# Designing a nanobody against an archaeal nucleotidyltransferase domain

The target is a nucleotidyltransferase domain-containing protein from a Thermoproteota archaeon: MEDIIKPLSSRKEVLFAFLFGSAARGEASSLSDVDIGVFLDPSLSEEDMLEVLMEIASQLKVGIKGDLVLLNKASPSLAFEVIRGRALVVRDERALKEFVHRTLKIYHDRRHYDLRWARRILSR

The starting nanobody is: DVQLVESGGGLVNPGGSLRLSCAASGRTISNRLMGWFRQAPGKEREFVVAIFGGRTRRDAVSLEGRFTISRDNAKNTVYLQINSLRPEDTAVYYCASTLPGTVPLDSGPERFDYWGQGTLVTVSS

This is the structural model for those sequences.
């Protein structure tokens, strides 16, 4: 993990990063993919964010399988999966808290709405 | 989601050059990693080069800089310029794309979510 954490923690643009997916859940599969979510400084343009992701990926050890994923515009379902993972780097705790709060609010509202709709259908 | 169509393949002489195009539709490619692969007869699909943002990723050792990727976001199109063509460059060339905001940590074909049909490049021997 040090060979993954160091490239992330050394960059000031990285506000926080998570290990997520099967590797974060400790699944006992064979070689698991390493899926890493990265939240970058929102003052960066989207083009600059994508370039930072490429630079981070180039700094990782050759032979690591998986994906490096930008969290700044992640879908609600991806964001929820990410926050259930393991934090690797937290440079900006306020940004992380805002991301978590926003994710849980959106996910909770969608789940609540879906159950209410389903109950209404079944009561007909 | 994104649909990819390659064109520009054909028969060329050794030492020649060829420019392949990959036209994308349905979604913009500006926030996706776009790559070129090739598959020679009897071989597995092989990574050639990719572009994401303003940066490129390549297998520099095996390709010796003869392959250059470029992107025109206004046309939603990616190009592959192939120079100093050799008979061993004969293959079907494929354009491929990842999901938005996703950079694979390796260049295996399984890292790419969307694929074109391919365009055949034949270099006479």
């Amino acid at each position: 993990m040090e060979d993954i954490i160091k490239p992330l923690s050394s960059r000031k643009e990285v506000l926080f990063a998570f290990l997520f997916g099967s590797a974060a859940r400790g699944e006992a599969s064979s070689l698991s993919d390493v899926d890493i979510g990265v939240f970058l400084d929102p003052s960066l343009s989207e083009e600059d964010m994508l370039e930072v992701l490429m630079e981070i990926a180039s700094q990782l050890k050759v032979g690591i399988k998986g994906d490096l994923v930008l969290l700044n515009k992640a879908s609600p379902s991806l964001a929820f999966e990410v926050i259930r993972g393991r934090a690797l780097v937290v440079r900006d705790e306020r940004a992380l808290k805002e991301f978590v709060h926003r994710t849980l609010k959106i996910y909770h509202d969608r789940r609540h709405y879906d159950l209410r709709w389903a109950r209404r259908i079944l009561s007909r | 989601d994104v649909q990819l169509v390659e064109s520009g393949g054909g028969l060329v002489n050794p030492g020649g050059s060829l420019r392949l195009s990959c036209a994308a539709s349905g979604r913009t490619i500006s926030n996706r990693l776009m790559g070129w692969f090739r598959q020679a007869p009897g071989k597995e699909r092989e990574f050639v080069v990719a572009i994401f943002g303003g940066r490129t990723r390549r297998d520099a050792v095996s390709l010796e800089g003869r392959f250059t990727i470029s992107r025109d976001n206004a046309k939603n199109t990616v190009y592959l310029q192939i120079n100093s063509l050799r008979p061993e460059d004969t293959a079907v060339y494929y354009c491929a794309s990842t999901l938005p905001g996703t950079v694979p940590l390796d260049s295996g074909p399984e890292r790419f979510d969307y694929w074109g049909q391919g365009t055949l490049v034949t270099v006479s021997s």

The target site spans a helix bearing E51, M54 and E55, which faces the binder's CDR2, and a strand from G66 to L70, which pairs with CDR3. Numbering runs sequentially along each chain, without an antibody scheme. All structures and binding effects here come from computation, not experiment.

## 1. R55Y

Binder R55 lies against target E51, M54 and E55, forming a salt bridge with E55. What does tyrosine do here?

The mutation is predicted to be harmless. Y55 still touches E51 and M54 and hydrogen-bonds to E55, which may stand in for the salt bridge. The starting design stays.

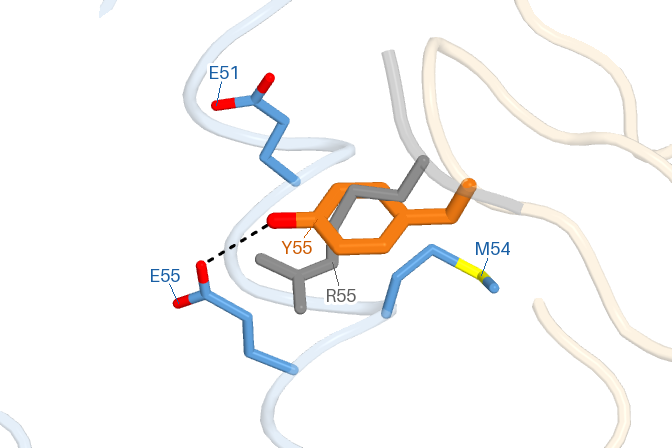
R55Y beside target E51, M54 and E55, with the old side chain gray, the new one orange and target residues blue. Only one of the repeated predictions is pictured each time, with dashes for its possible hydrogen bonds; the text counts only contacts that most of the models share.

## 2. F52Y/T56F

Binder F52 rests on target L50 and M54, while T56 has no lasting contact. What follows from mutating both?

Computed binding hardly moves. Y52 keeps only M54, and F56 reaches target E51, M54 and E55, but binder R55 loses its salt bridge. Gains and losses may cancel.

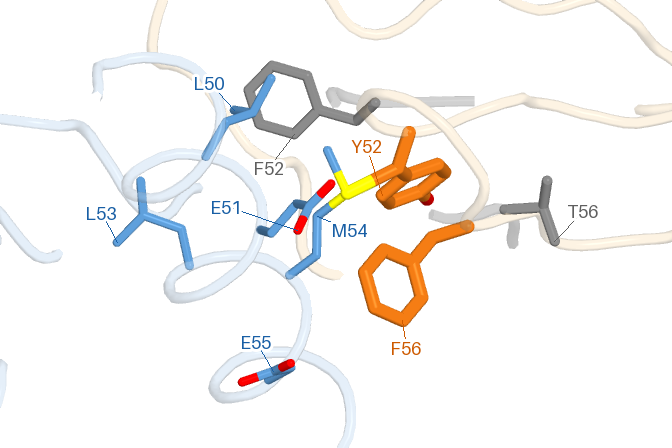
F52Y/T56F near target L50, E51, M54 and E55.

## 3. G54Y/T102I

Binder G54 hydrogen-bonds through its backbone to target E51, and T102 touches target D67. How do larger side chains fare?

Affinity is expected to stay level. Y54 only grazes E51 and I102 still meets D67, so the added bulk finds little new surface.

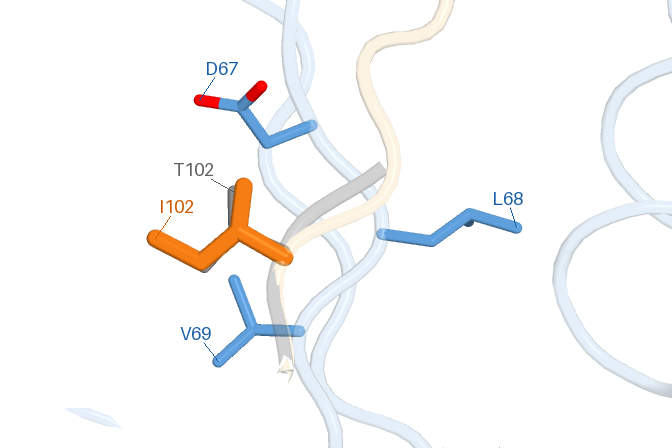
T102I with target D67, L68 and V69.

## 4. F52K

What happens when lysine replaces the binder ring that covers target L50 and M54?

This is predicted to diminish binding. K52 scarcely reaches M54, and binder G54 and R55 lose their bonds to target E51 and E55. A charge probably suits this greasy patch poorly.

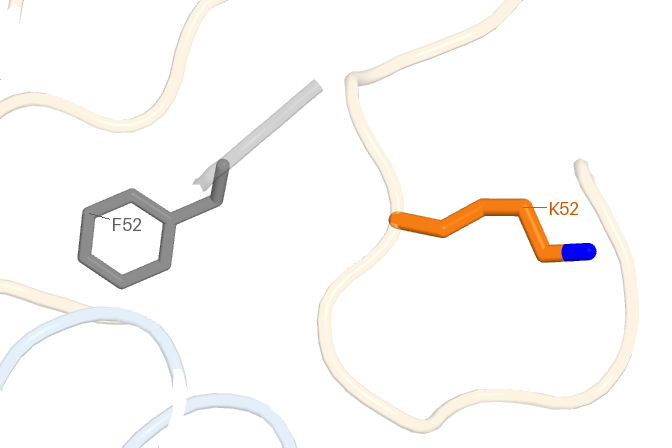
F52K, with the old binder laid onto the new pose.

## 5. F52W

And if tryptophan replaces F52 over target L50 and M54?

Computed binding is about the same. W52 covers both residues, so the larger ring apparently fits without adding much.

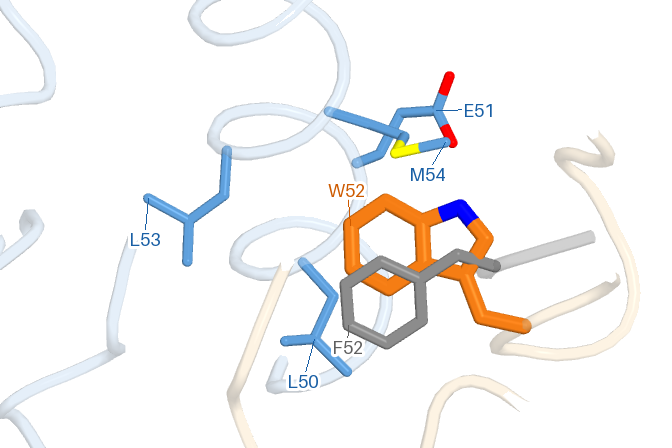
F52W against target L50, L53 and M54.

## 6. G53L/L105N

Binder G53 brushes target E51, while L105 nestles among target A57, L60, I64, G66 and D67. What does mutating the pair do?

It is expected to reduce affinity. L53 gains target E47, L50 and E51, but N105 retains only L60 and G66. A polar amide in a hydrophobic pocket is a plausible cost, though binder G54 also loses its hydrogen bond.

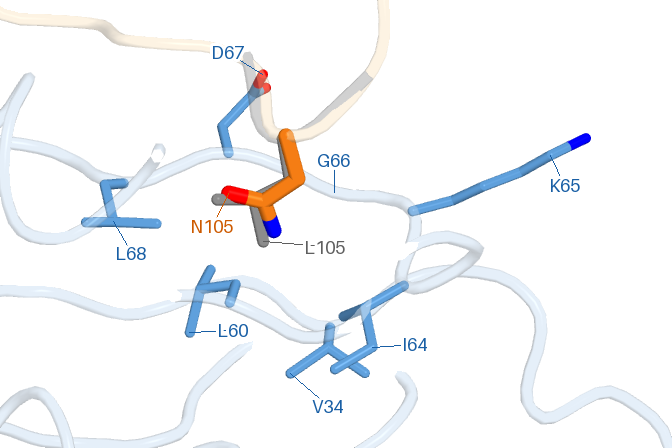
L105N near target L60, I64 and G66.

## 7. T56V/L105I

Binder T56 has no stable contact, and L105 occupies the pocket by target L60 and I64. How do two branched hydrophobic replacements fare?

Computed binding goes up, making this the best design so far. I105 trades target A57 for L68, and binder D106 gains a hydrogen bond to the target G66 backbone. V56 makes no lasting contact, so pocket fit is the likelier explanation, though neither mutation is tested alone.

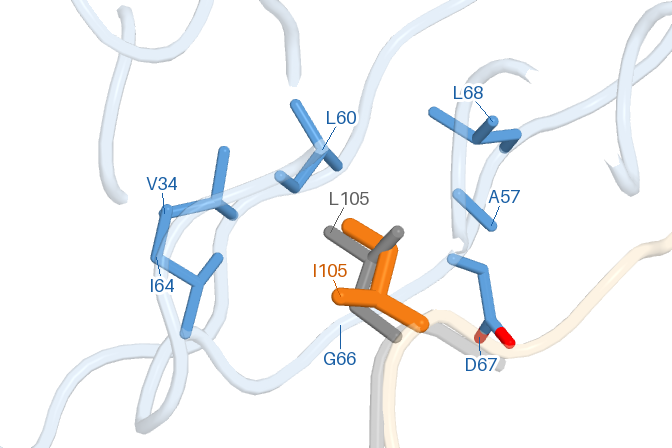
L105I among target A57, L60, I64 and L68.

## 8. P104N/R111T

Binder P104 skims target A57, G66 and D67, while R111 forms salt bridges with target D33 and D67. What comes of replacing both?

The pair is predicted to be very harmful, and no reliable bound arrangement emerges. Losing proline's rigidity, the salt bridges or both could be responsible.

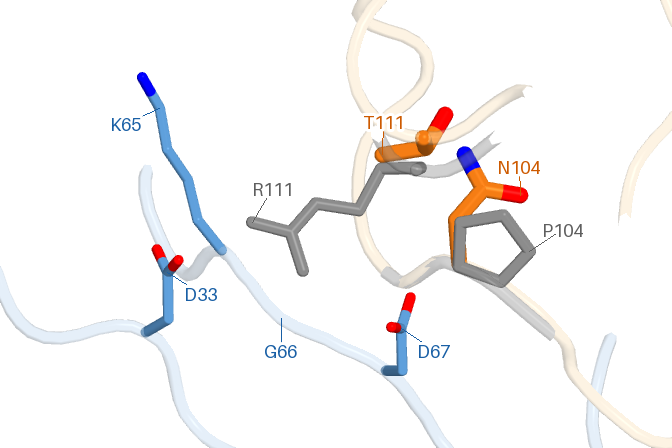
P104N/R111T near target D33, G66 and D67.

## 9. G101Y

Binder G101 meets the target only through a backbone hydrogen bond with L70. What does a tyrosine side chain change?

It is predicted to boost binding and joins the best design so far. Y101 keeps the backbone bond, contacts target E46, L50, L70 and K73, and hydrogen-bonds to E46. Its ring probably buries unused surface while its hydroxyl finds a partner.

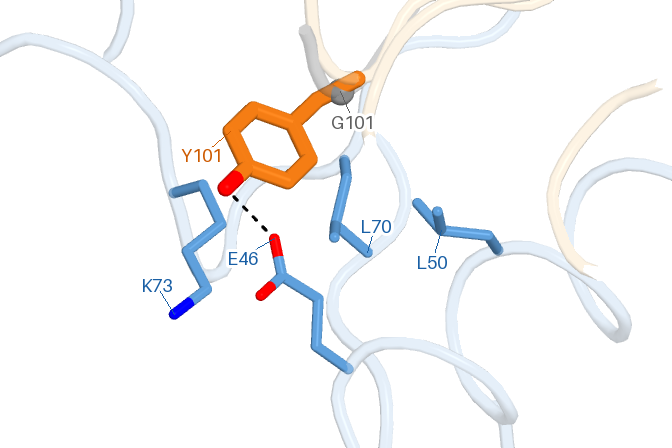
G101Y with target E46, L50, L70 and K73.

## 10. F52A/D113N

Binder F52 now touches target L50, L53 and M54, while D113 has no regular partner. What if one shrinks and the other loses its charge?

Together they are expected to enhance affinity, and both are carried forward. A52 touches only M54, and N113 remains unengaged. In CDR3, I105 regains target L68, and D106 and E110 engage target K65. The loop may settle better, but the contacts do not show which mutation matters.

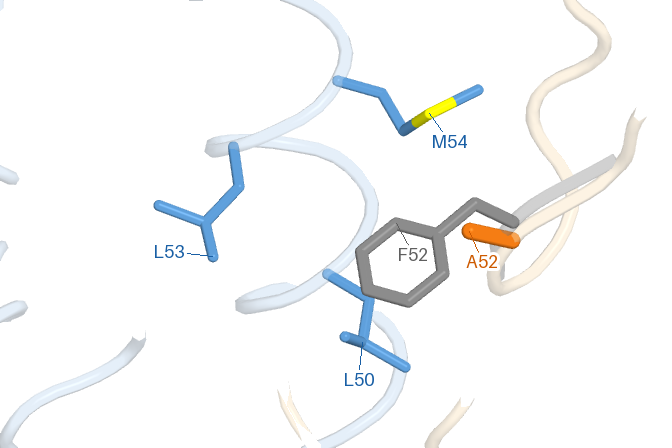
F52A beside target L50, L53 and M54.

## 11. R57M

Binder R57 makes glancing contact with target M54 and A57. Does methionine change anything?

The swap is predicted to be harmless but is not kept. M57 settles against M54, a contact that seems to add little.

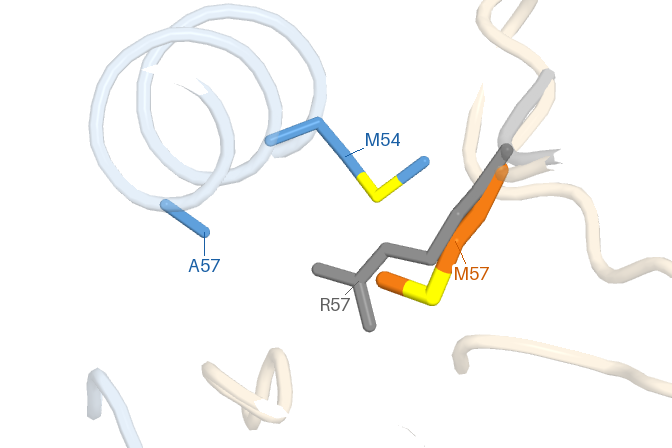
R57M near target M54 and A57.

## 12. R55G/Y101N

Binder R55 forms a salt bridge with target E55, and Y101 spans target E46, L70 and K73. How do smaller residues fare?

Computed binding goes down. G55 offers just a backbone hydrogen bond to target E51, while N101 keeps L70 and K73 but loses E46. Either loss could explain the drop.

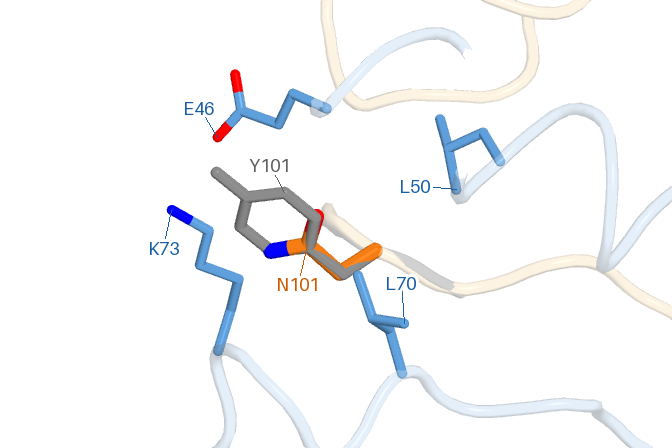
Y101N with target E46, L70 and K73.

## 13. A52N/R55H

Binder A52 touches target M54, and R55 contacts target E51, M54 and E55. What do asparagine and histidine bring?

They are predicted to diminish binding. N52 places a polar group against M54, and H55 keeps E51 and M54 but has no bond to E55. Both changes are plausible costs.

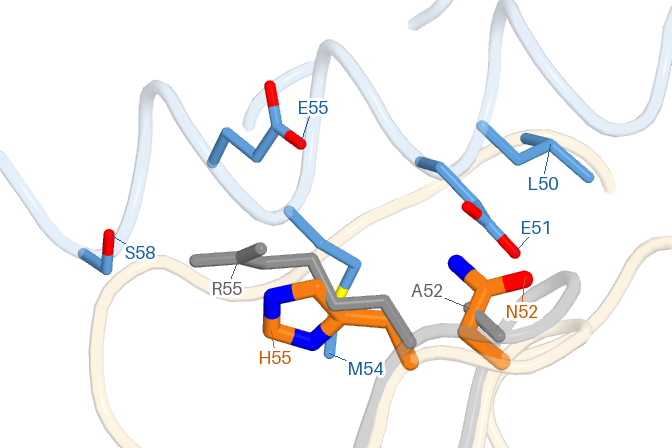
A52N/R55H near target E51, M54 and E55.

## 14. A52T/R57A

Binder A52 sits on target M54, and R57 grazes target M54 and A57. What results from this pair of mutations?

Affinity is expected to fall. T52 still meets M54, while binder A57 has no lasting contact. Binder G54 loses its hydrogen bond and R55 loses packing, suggesting that CDR2 shifts on the helix.

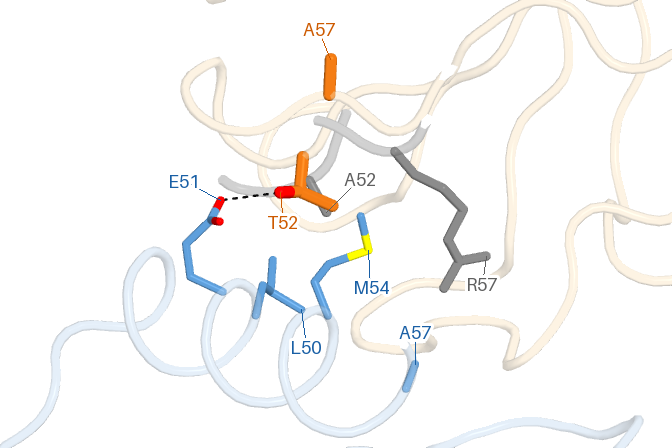
A52T/R57A beside target E51, M54 and A57.

## 15. R111S

Binder R111 forms salt bridges with target D33 and D67. What does serine do in its place?

Computed binding is essentially unchanged, and arginine stays. S111 has no steady partner, so those salt bridges appear dispensable here. That casts suspicion on P104N in design 8, although the background and the replacement at 111 differ.

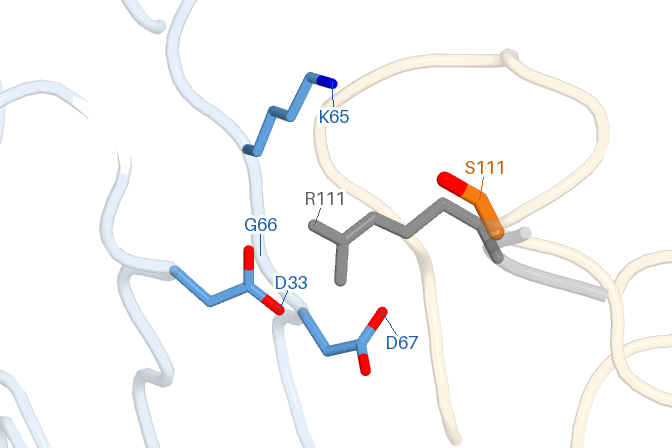
R111S near target D33 and D67.

## 16. L33R/V56P

Binder L33, in CDR1, rests on target M54, which V56 only brushes. How do arginine and proline fare?

This design is predicted to diminish binding sharply. R33 scarcely meets M54, P56 has no stable contact, and binder G54 and R55 lose contacts along the helix. A charge beside methionine or a proline-distorted CDR2 could be the cause.

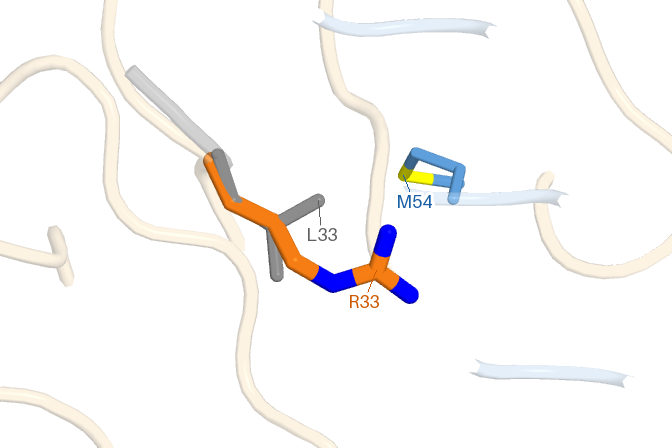
L33R beside target M54.

## The overall best

Design 10, carrying F52A/T56V/G101Y/L105I/D113N, is predicted to bind far better than the start, with a confidently modelled interface.

Its sequence is: DVQLVESGGGLVNPGGSLRLSCAASGRTISNRLMGWFRQAPGKEREFVVAIAGGRVRRDAVSLEGRFTISRDNAKNTVYLQINSLRPEDTAVYYCASTLPYTVPIDSGPERFNYWGQGTLVTVSS

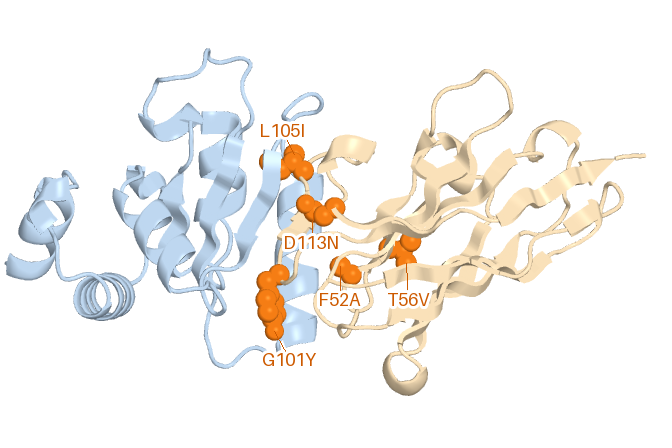
The final complex, with the target pale blue, the binder pale orange and side chains that differ from the start as orange spheres.

## What this target wants

The predictions favor a CDR3 whose positions 101, 103 and 105 pair backbones with target L70, L68 and G66. Tyrosine at binder 101, reaching target E46, is the one gain isolated to a single mutation. Position 105 favors a hydrophobic side chain, with isoleucine in the best design.

Around target M54, the predictions favor nonpolar residues at binder 33 and 52, where alanine suffices at 52 in the final design. Position 55 does best with a long side chain that bonds to target E55, such as arginine or tyrosine. Binder 57 and 111 tolerate some change.

Avoid lysine at binder 52. Other polar residues there, asparagine at 101, 104 or 105, arginine at 33 and proline at 56 also warrant caution, though each appears only in paired mutations predicted to weaken binding.